Engineer: The target is mouse recoverin: GNSKSGALSKEILEELQLNTKFTEEELSAWYQSFLKECPSGRITRQEFESIYSKFFPDSDPKAYAQHVFRSFDANSDGTLDFKEYVIALHMTTAGKPTQKLEWAFSLYDVDGNGTISKNEVLEIVMAIFKMIKPEDVKLLPDDENTPEKRAEKIWAFFGKKEDDKLTEEEFIEGTLANKEILRLIQFEPQKVKERIKEKKQ

The starting minibinder is: SRRLLELQMQVYFAEAVRELSEETVRKVVEFLKVFRKSHGPESIVRYLRENVPPSLLERALELLDEIEKEGDEEIKEFIREVLRELKER

Predicted complex (target, then binder):
């Protein structure tokens, strides 16, 4: 940040207010709090991962946390600044559906080349499965109880062949059109529990 | 770290007061199950007194009521203590 004032730059504040509904007062207060914890102005990948471990003590959240971190680490320097961290919190809690889907695309686009490959879908789905408690994975329906089966469902929905690529437009449009695909591309603990209950019935 | 969790708490509350829904309430409840292990009610009281825009304070109180309804007994007691401390003002 700007060492002259310790205040958010006008440019960063304007950018955050375009992407969120937070007030200047809230953002300024949060920035001051952030600087007290992170004097360098940055959160490391390890710090980000440790937060996930607190929320998912019974599973292995490291791979998924690393992908989420990557999706917000725009300059790939291994740290998140204040702007990136606030956007990450916003997108993982209450962001608008289209904003969340734009983020989901960036999460799945592991190499950042603007398209999603089938292998990238599998990579993210593998990370999602590690977020799920091992005992709960065993209780999933047979057609969804491995990362490969889930990735295949996603890819088949978009009508793609093995070597095809999925563009952002195709990803967003297809996902908006089908709540089942939205469920398959996200990790939501309550949805896992609901799916297990459906199997028992 | 404790300060990052406090920041996360404030962002989560700010989001939930703006979109008070079953989903956002559930996310705050699940977050608080972890948050309360390292932070007391005073962290939330301080946030509500010092950082919530006046126009959103009533919504924040509604959020506290919804969290209490949805939470387990530990969360209910945590929220009741927050509400109790707020009345001291």
């Amino acid at each position: 940040g700007n060492s002259k004032s310790g205040a958010l730059s006008k440019e960063i504040l304007e950018e955050l207010q375009l992407n969120t509904k937070f007030t200047e007062e809230e953002l300024s207060a949060w920035y001051q709090s952030f600087l007290k914890e992170c004097p360098s102005g940055r959160i490391t990948r390890q710090e980000f991962e440790s937060i996930y471990s607190k929320f998912f003590p019974d599973s292995d959240p490291k791979a998924y946390a690393q992908h989420v971190f990557r999706s917000f680490d725009a300059n790939s320097d291994g740290t998140l600044d204040f702007k990136e961290y606030v956007i990450a919190l916003h997108m993982t809690t209450a962001g608008k559906p289209t904003q969340k889907l734009e983020w989901a695309f960036s999460l799945y686009d592991v190499d950042g080349n603007g398209t999603i490959s089938k292998n990238e879908v599998l990579e993210i789905v593998m990370a999602i499965f590690k977020m799920i408690k091992p005992e709960d994975v065993k209780l999933l329906p047979d057609d969804e109880n491995t990362p490969e089966k889930r990735a295949e469902k996603i890819w088949a929905f978009f009508g793609k062949k093995e070597d095809d690529k999925l563009t952002e437009e195709e990803f967003i449009e297809g996902t908006l059109a089908n709540k089942e695909i939205l469920r398959l591309i996200q990790f939501e603990p309550q949805k896992v529990k609901e799916r297990i209950k459906e199997k028992k019935q | 770290s404790r300060r990052l969790l406090e920041l996360q708490m404030q962002v989560y509350f700010a989001e939930a007061v703006r979109e008070l829904s079953e989903e956002t309430v559930r996310k705050v409840v699940e977050f608080l199950k972890v948050f309360r292990k390292s932070h007391g009610p005073e962290s939330i009281v301080r946030y509500l007194r010092e950082n919530v825009p006046p126009s959103l304070l009533e919504r924040a109180l509604e959020l506290l009521d919804e969290i209490e309804k949805e939470g387990d007994e530990e969360i209910k007691e945590f929220i009741r203590e927050v509400l109790r401390e707020l009345k001291e003002r």

Analyst: All structures and outcomes here are computed predictions, with no measured affinity behind them.

Engineer: The first step is R3K, in the binder's first helix. R3 lies against target K36 and E37, close to the like charge of K36. What happens?

Analyst: It ties with the parent sequence, the best design so far, and R3 stays. K3 still touches E37, hydrogen bonds to its backbone and leaves K36. Both side chains are long and positive, which may make them interchangeable.

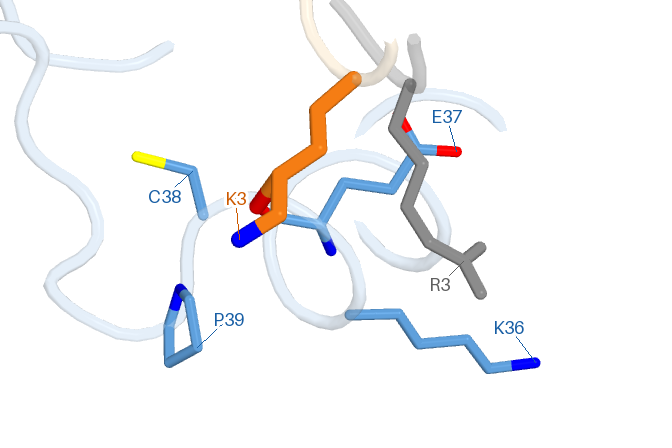
R3K near target K36 and E37, with the old side chain gray, the new one orange and target residues blue. Throughout, dashed lines are the polar contacts of just the one model drawn; some don't hold up in repeat predictions, and the text doesn't count them.

Engineer: What about H39Y, at a binder loop position with no lasting target contact?

Analyst: The prediction hardly moves, so H39 remains. Tyrosine finds no steady partner on the target either, probably because the position lies outside the interface.

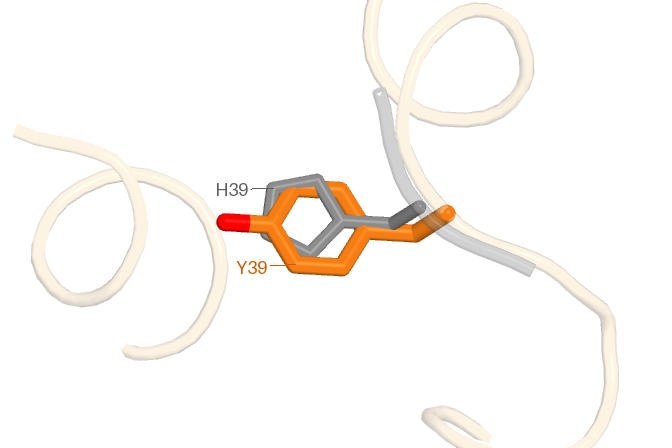
H39Y, with no target residue near enough to draw.

Engineer: F31, in the binder's second helix, rests against target F55. How does F31L fare?

Analyst: It underperforms in silico and is dropped. Leucine still reaches F55, but the contact between binder L5 and F55 disappears. The larger aromatic ring probably fills this hydrophobic patch better.

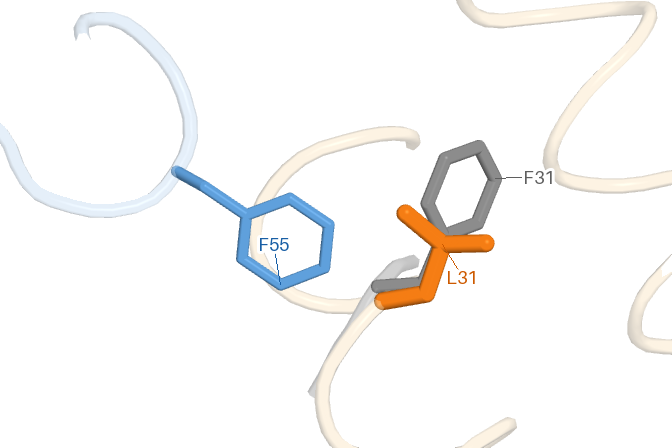
F31L beside target F55.

Engineer: Next is R18E+V34S. In the first helix, R18 touches target K21 and F22, hydrogen bonds to the K21 backbone and forms a salt bridge with E26. In the second, V34 meets target K54 and F55.

Analyst: The pair underperforms by a wide margin in silico and is discarded. No reliable bound arrangement emerges. Glutamate could repel E26, and serine could give up hydrophobic contact with F55, but this step cannot separate the effects.

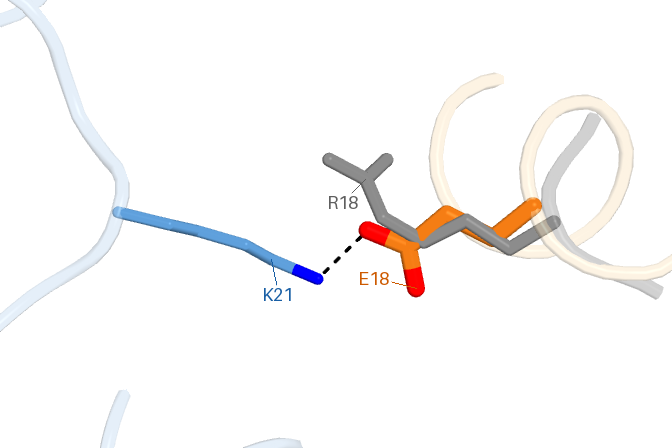
R18E near target K21, with the old binder overlaid on the new pose.

Engineer: And P53Y? That proline sits in a binder loop, against target E26.

Analyst: In silico it underperforms heavily, so P53 stays. Tyrosine instead touches and hydrogen bonds to target E25. Distant contacts change too: binder R3 gains salt bridges with target E37 and E47, while binder L5 loses target F55. The bulky ring, or the loss of proline's rigidity, may shift how the binder sits.

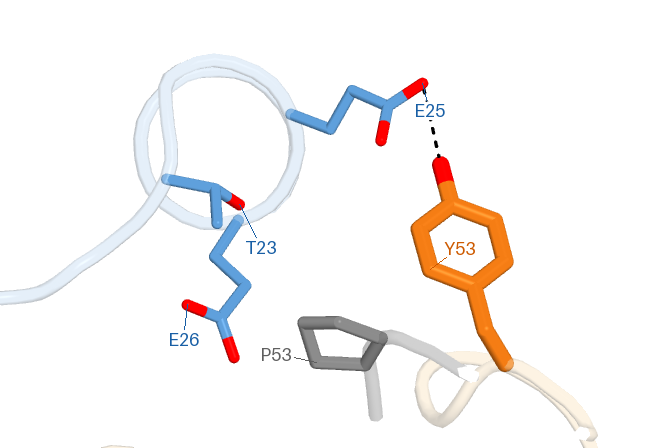
P53Y with target T23, E25 and E26.

Engineer: Binder loop residue E19 only grazes target A94. What does E19N do?

Analyst: It comes out level with the parent sequence and is not kept. Asparagine sits more fully against A94, while binder K27 loses its hydrogen bond to the target T93 backbone. Small gains and losses may cancel.

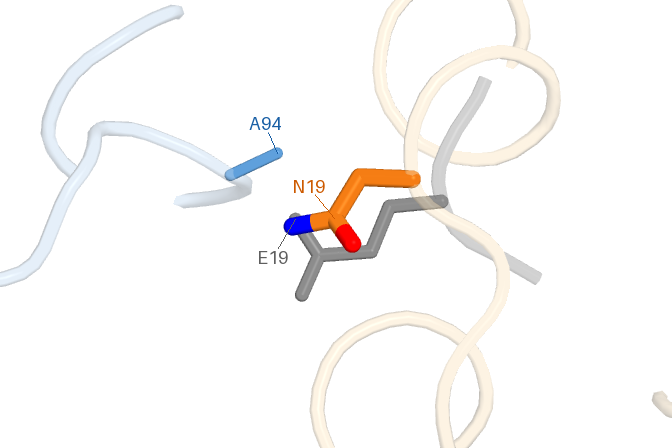
E19N beside target A94.

Engineer: Consider L7W+Q10W in the first helix. L7 nestles among target W30, F34 and Y85, and Q10 touches and hydrogen bonds to W30.

Analyst: This variant greatly underperforms in silico and is set aside. Its placement is too uncertain to read contacts from. Two tryptophans may overcrowd the aromatic patch, though neither can be blamed individually.

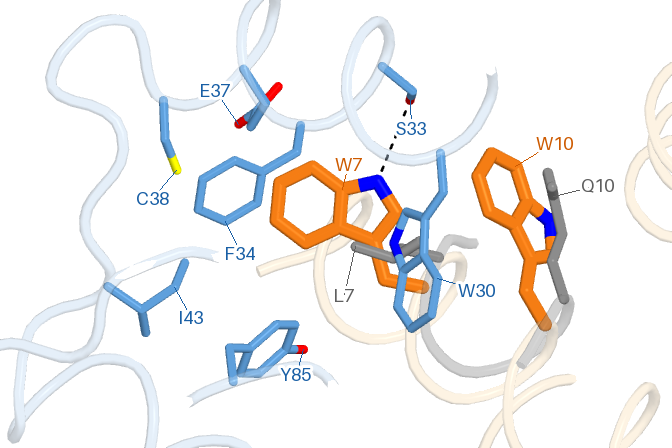
L7W+Q10W among target residues including W30, F34 and Y85.

Engineer: How about L7M+A14M? It replaces the same leucine, along with A14, which lies further up that helix against target F22 and W30.

Analyst: It underperforms sharply in silico, and the parent sequence stands. M7 keeps leucine's partners and adds target F82, while M14 touches W30 and trades F22 for target E26. Binder E15 loses contact with target A94 and its packing against H90. The longer side chains may displace the helix, but their separate roles are unresolved.

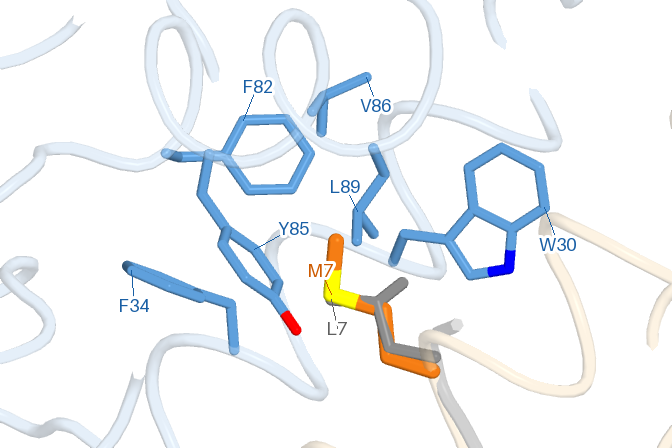
L7M with target residues including W30, F34, F82 and Y85.

Engineer: R3N returns to the binder arginine beside target K36 and E37. What follows?

Analyst: There is no appreciable predicted change, so R3 is retained. N3 hydrogen bonds to E37 through its own backbone, and binder R2 picks up contact with E37. Since arginine, lysine and asparagine fare alike, this side chain seems to matter little.

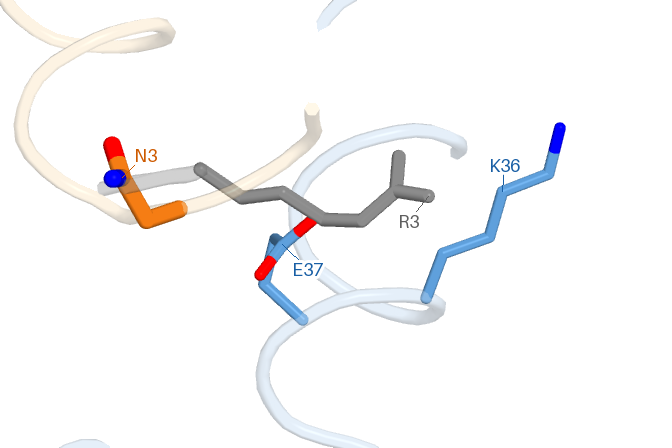
R3N near target K36 and E37.

Engineer: Now Q8I+R18V, both in the first helix. Q8 contacts target L89, and R18 engages target K21, F22 and E26.

Analyst: Together they underperform severely in silico and are rejected. The binder has no dependable modelled position. Valine cannot make arginine's side-chain polar bonds, but isoleucine might also contribute.

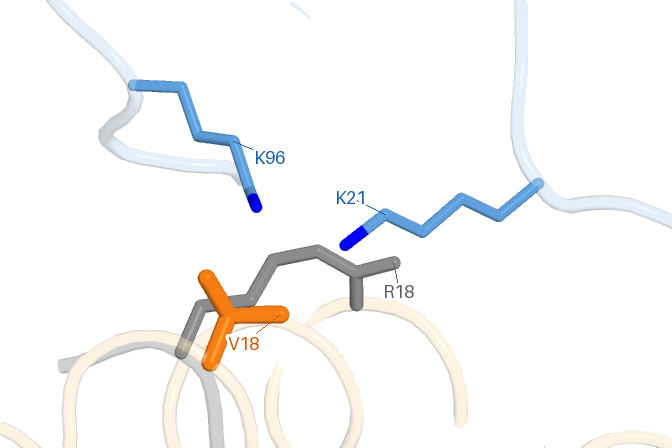
R18V from Q8I+R18V, with target K21 and K96 and the old binder overlaid on the new pose.

Engineer: What does R18V do alone, replacing that same arginine while Q8 stays?

Analyst: It also underperforms by a large margin in silico, again without a trustworthy pose, so R18 stays. This substitution suffices for a large loss, leaving the effect of Q8I unknown. Arginine's reach and positive charge probably anchor this end of the helix, and neither valine nor glutamate offers that combination.

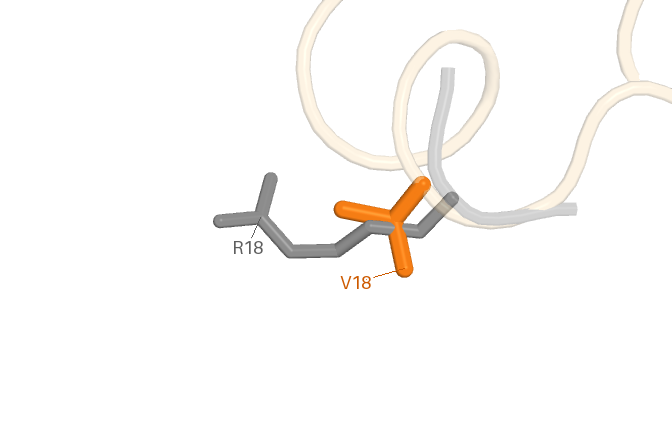
R18V with the old binder overlaid on the new pose and no target residue close enough to show.

Engineer: What about K27N in the second helix? K27 touches target T93 and hydrogen bonds to its backbone, with target K100 nearby.

Analyst: It slightly outperforms the parent sequence in silico and takes its place. N27 only brushes T93, so the likely benefit is the removal of a positive charge next to K100.

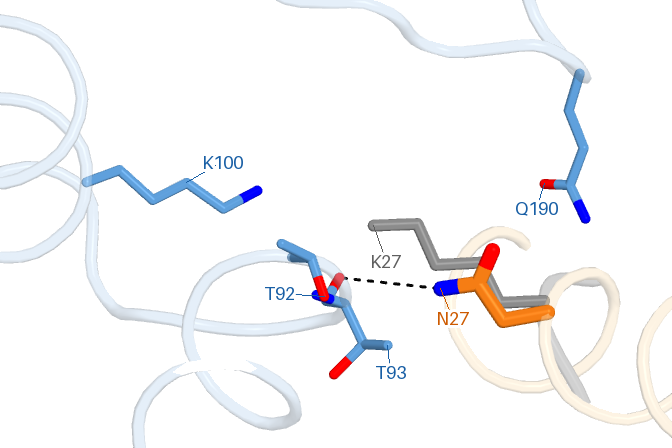
K27N with target T92, T93, K100 and Q190.

Engineer: On that background comes R2D. R2, in the loop before the binder's first helix, makes only glancing contact with target E37.

Analyst: This one outperforms in silico, and the parent sequence now carries R2D+K27N. D2 forms a salt bridge with target K54, and binder L7 gains contact with target F82, although binder L4 loses target E37. Pairing the reversed charge with K54 plausibly explains the gain.

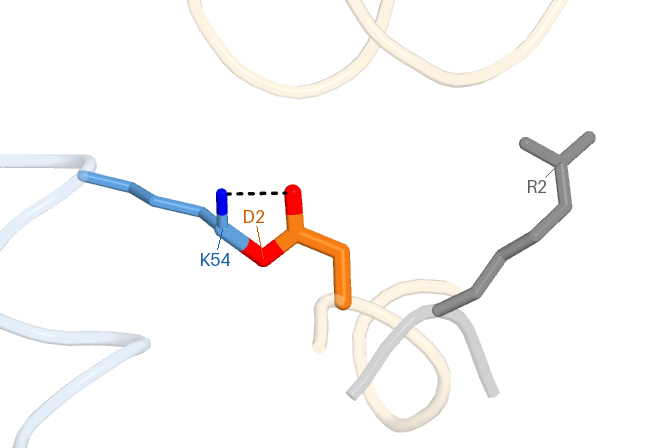
R2D with target K54, the old binder overlaid on the new pose.

Engineer: And E15S+E85R? E15, in the first helix, touches target F22, H90 and A94 and hydrogen bonds to H90. E85, in the binder's fifth helix, has no consistent target contact.

Analyst: By a slight margin, the pair outperforms the parent sequence in silico, and both substitutions are kept. S15 preserves the H90 hydrogen bond and touches target T93, while R85 makes no steady contact. Binder Q10 and Y12 gain hydrogen bonds to target W30 and T92, respectively, and binder E23 gains a salt bridge with target K100. The smaller serine may let the helix settle, but neither substitution can be credited alone.

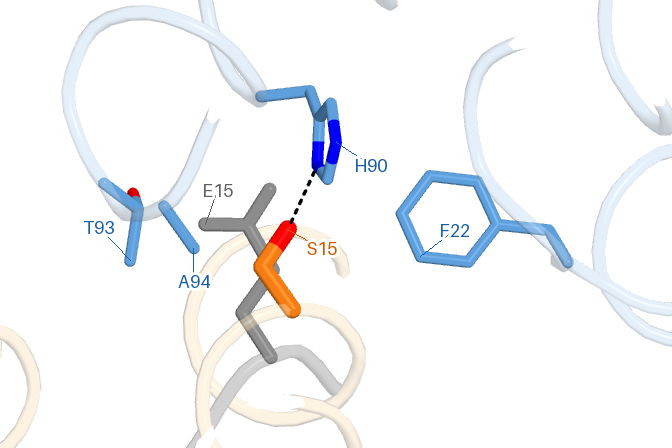
E15S with target F22, H90, T93 and A94.

Engineer: Which design is best overall?

Analyst: The one carrying R2D+E15S+K27N+E85R, which far outperforms the start in silico and has a confidently predicted interface: SDRLLELQMQVYFASAVRELSEETVRNVVEFLKVFRKSHGPESIVRYLRENVPPSLLERALELLDEIEKEGDEEIKEFIREVLRRLKER

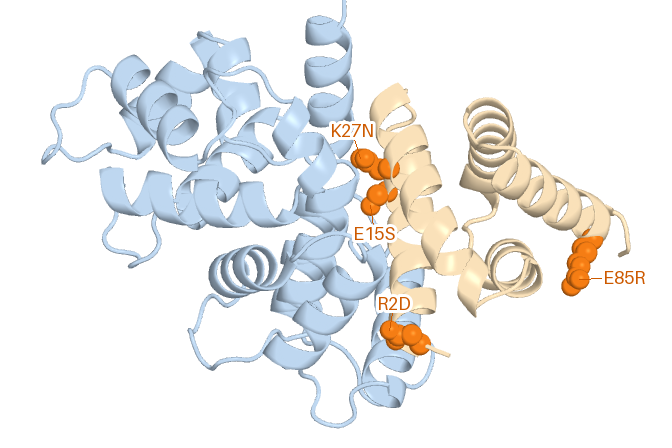
The final complex, with the target pale blue, the binder pale orange and side chains that differ from the start as orange spheres.

Engineer: So what does recoverin want from a binder?

Analyst: The predictions favor a first helix laid along the target's hydrophobic surface. Binder L4 meets target C38 and I43, while binder L7, V11 and A14 cover target F22, W30, F34, Y85 and L89. Modest nonpolar side chains appear to suit this face, since both paired enlargements involving L7 fare much worse. Binder L5, F31 and V34 gather around target F55, with phenylalanine preferred over leucine at 31.

Among polar binder positions, the clearest preference is arginine at 18, reaching target E26 and the K21 backbone. The predictions also favor aspartate at 2, although its K54 salt bridge is not among the final model's contacts, and, slightly, neutral asparagine at 27, which in that model hydrogen bonds to the target T93 backbone. Serine at 15 suits target H90, at least alongside E85R.

Binder positions 3, 19 and 39 tolerate the substitutions tried. The predictions argue against replacing R18, crowding the first helix's contact face, or exchanging P53 for a bulky tyrosine.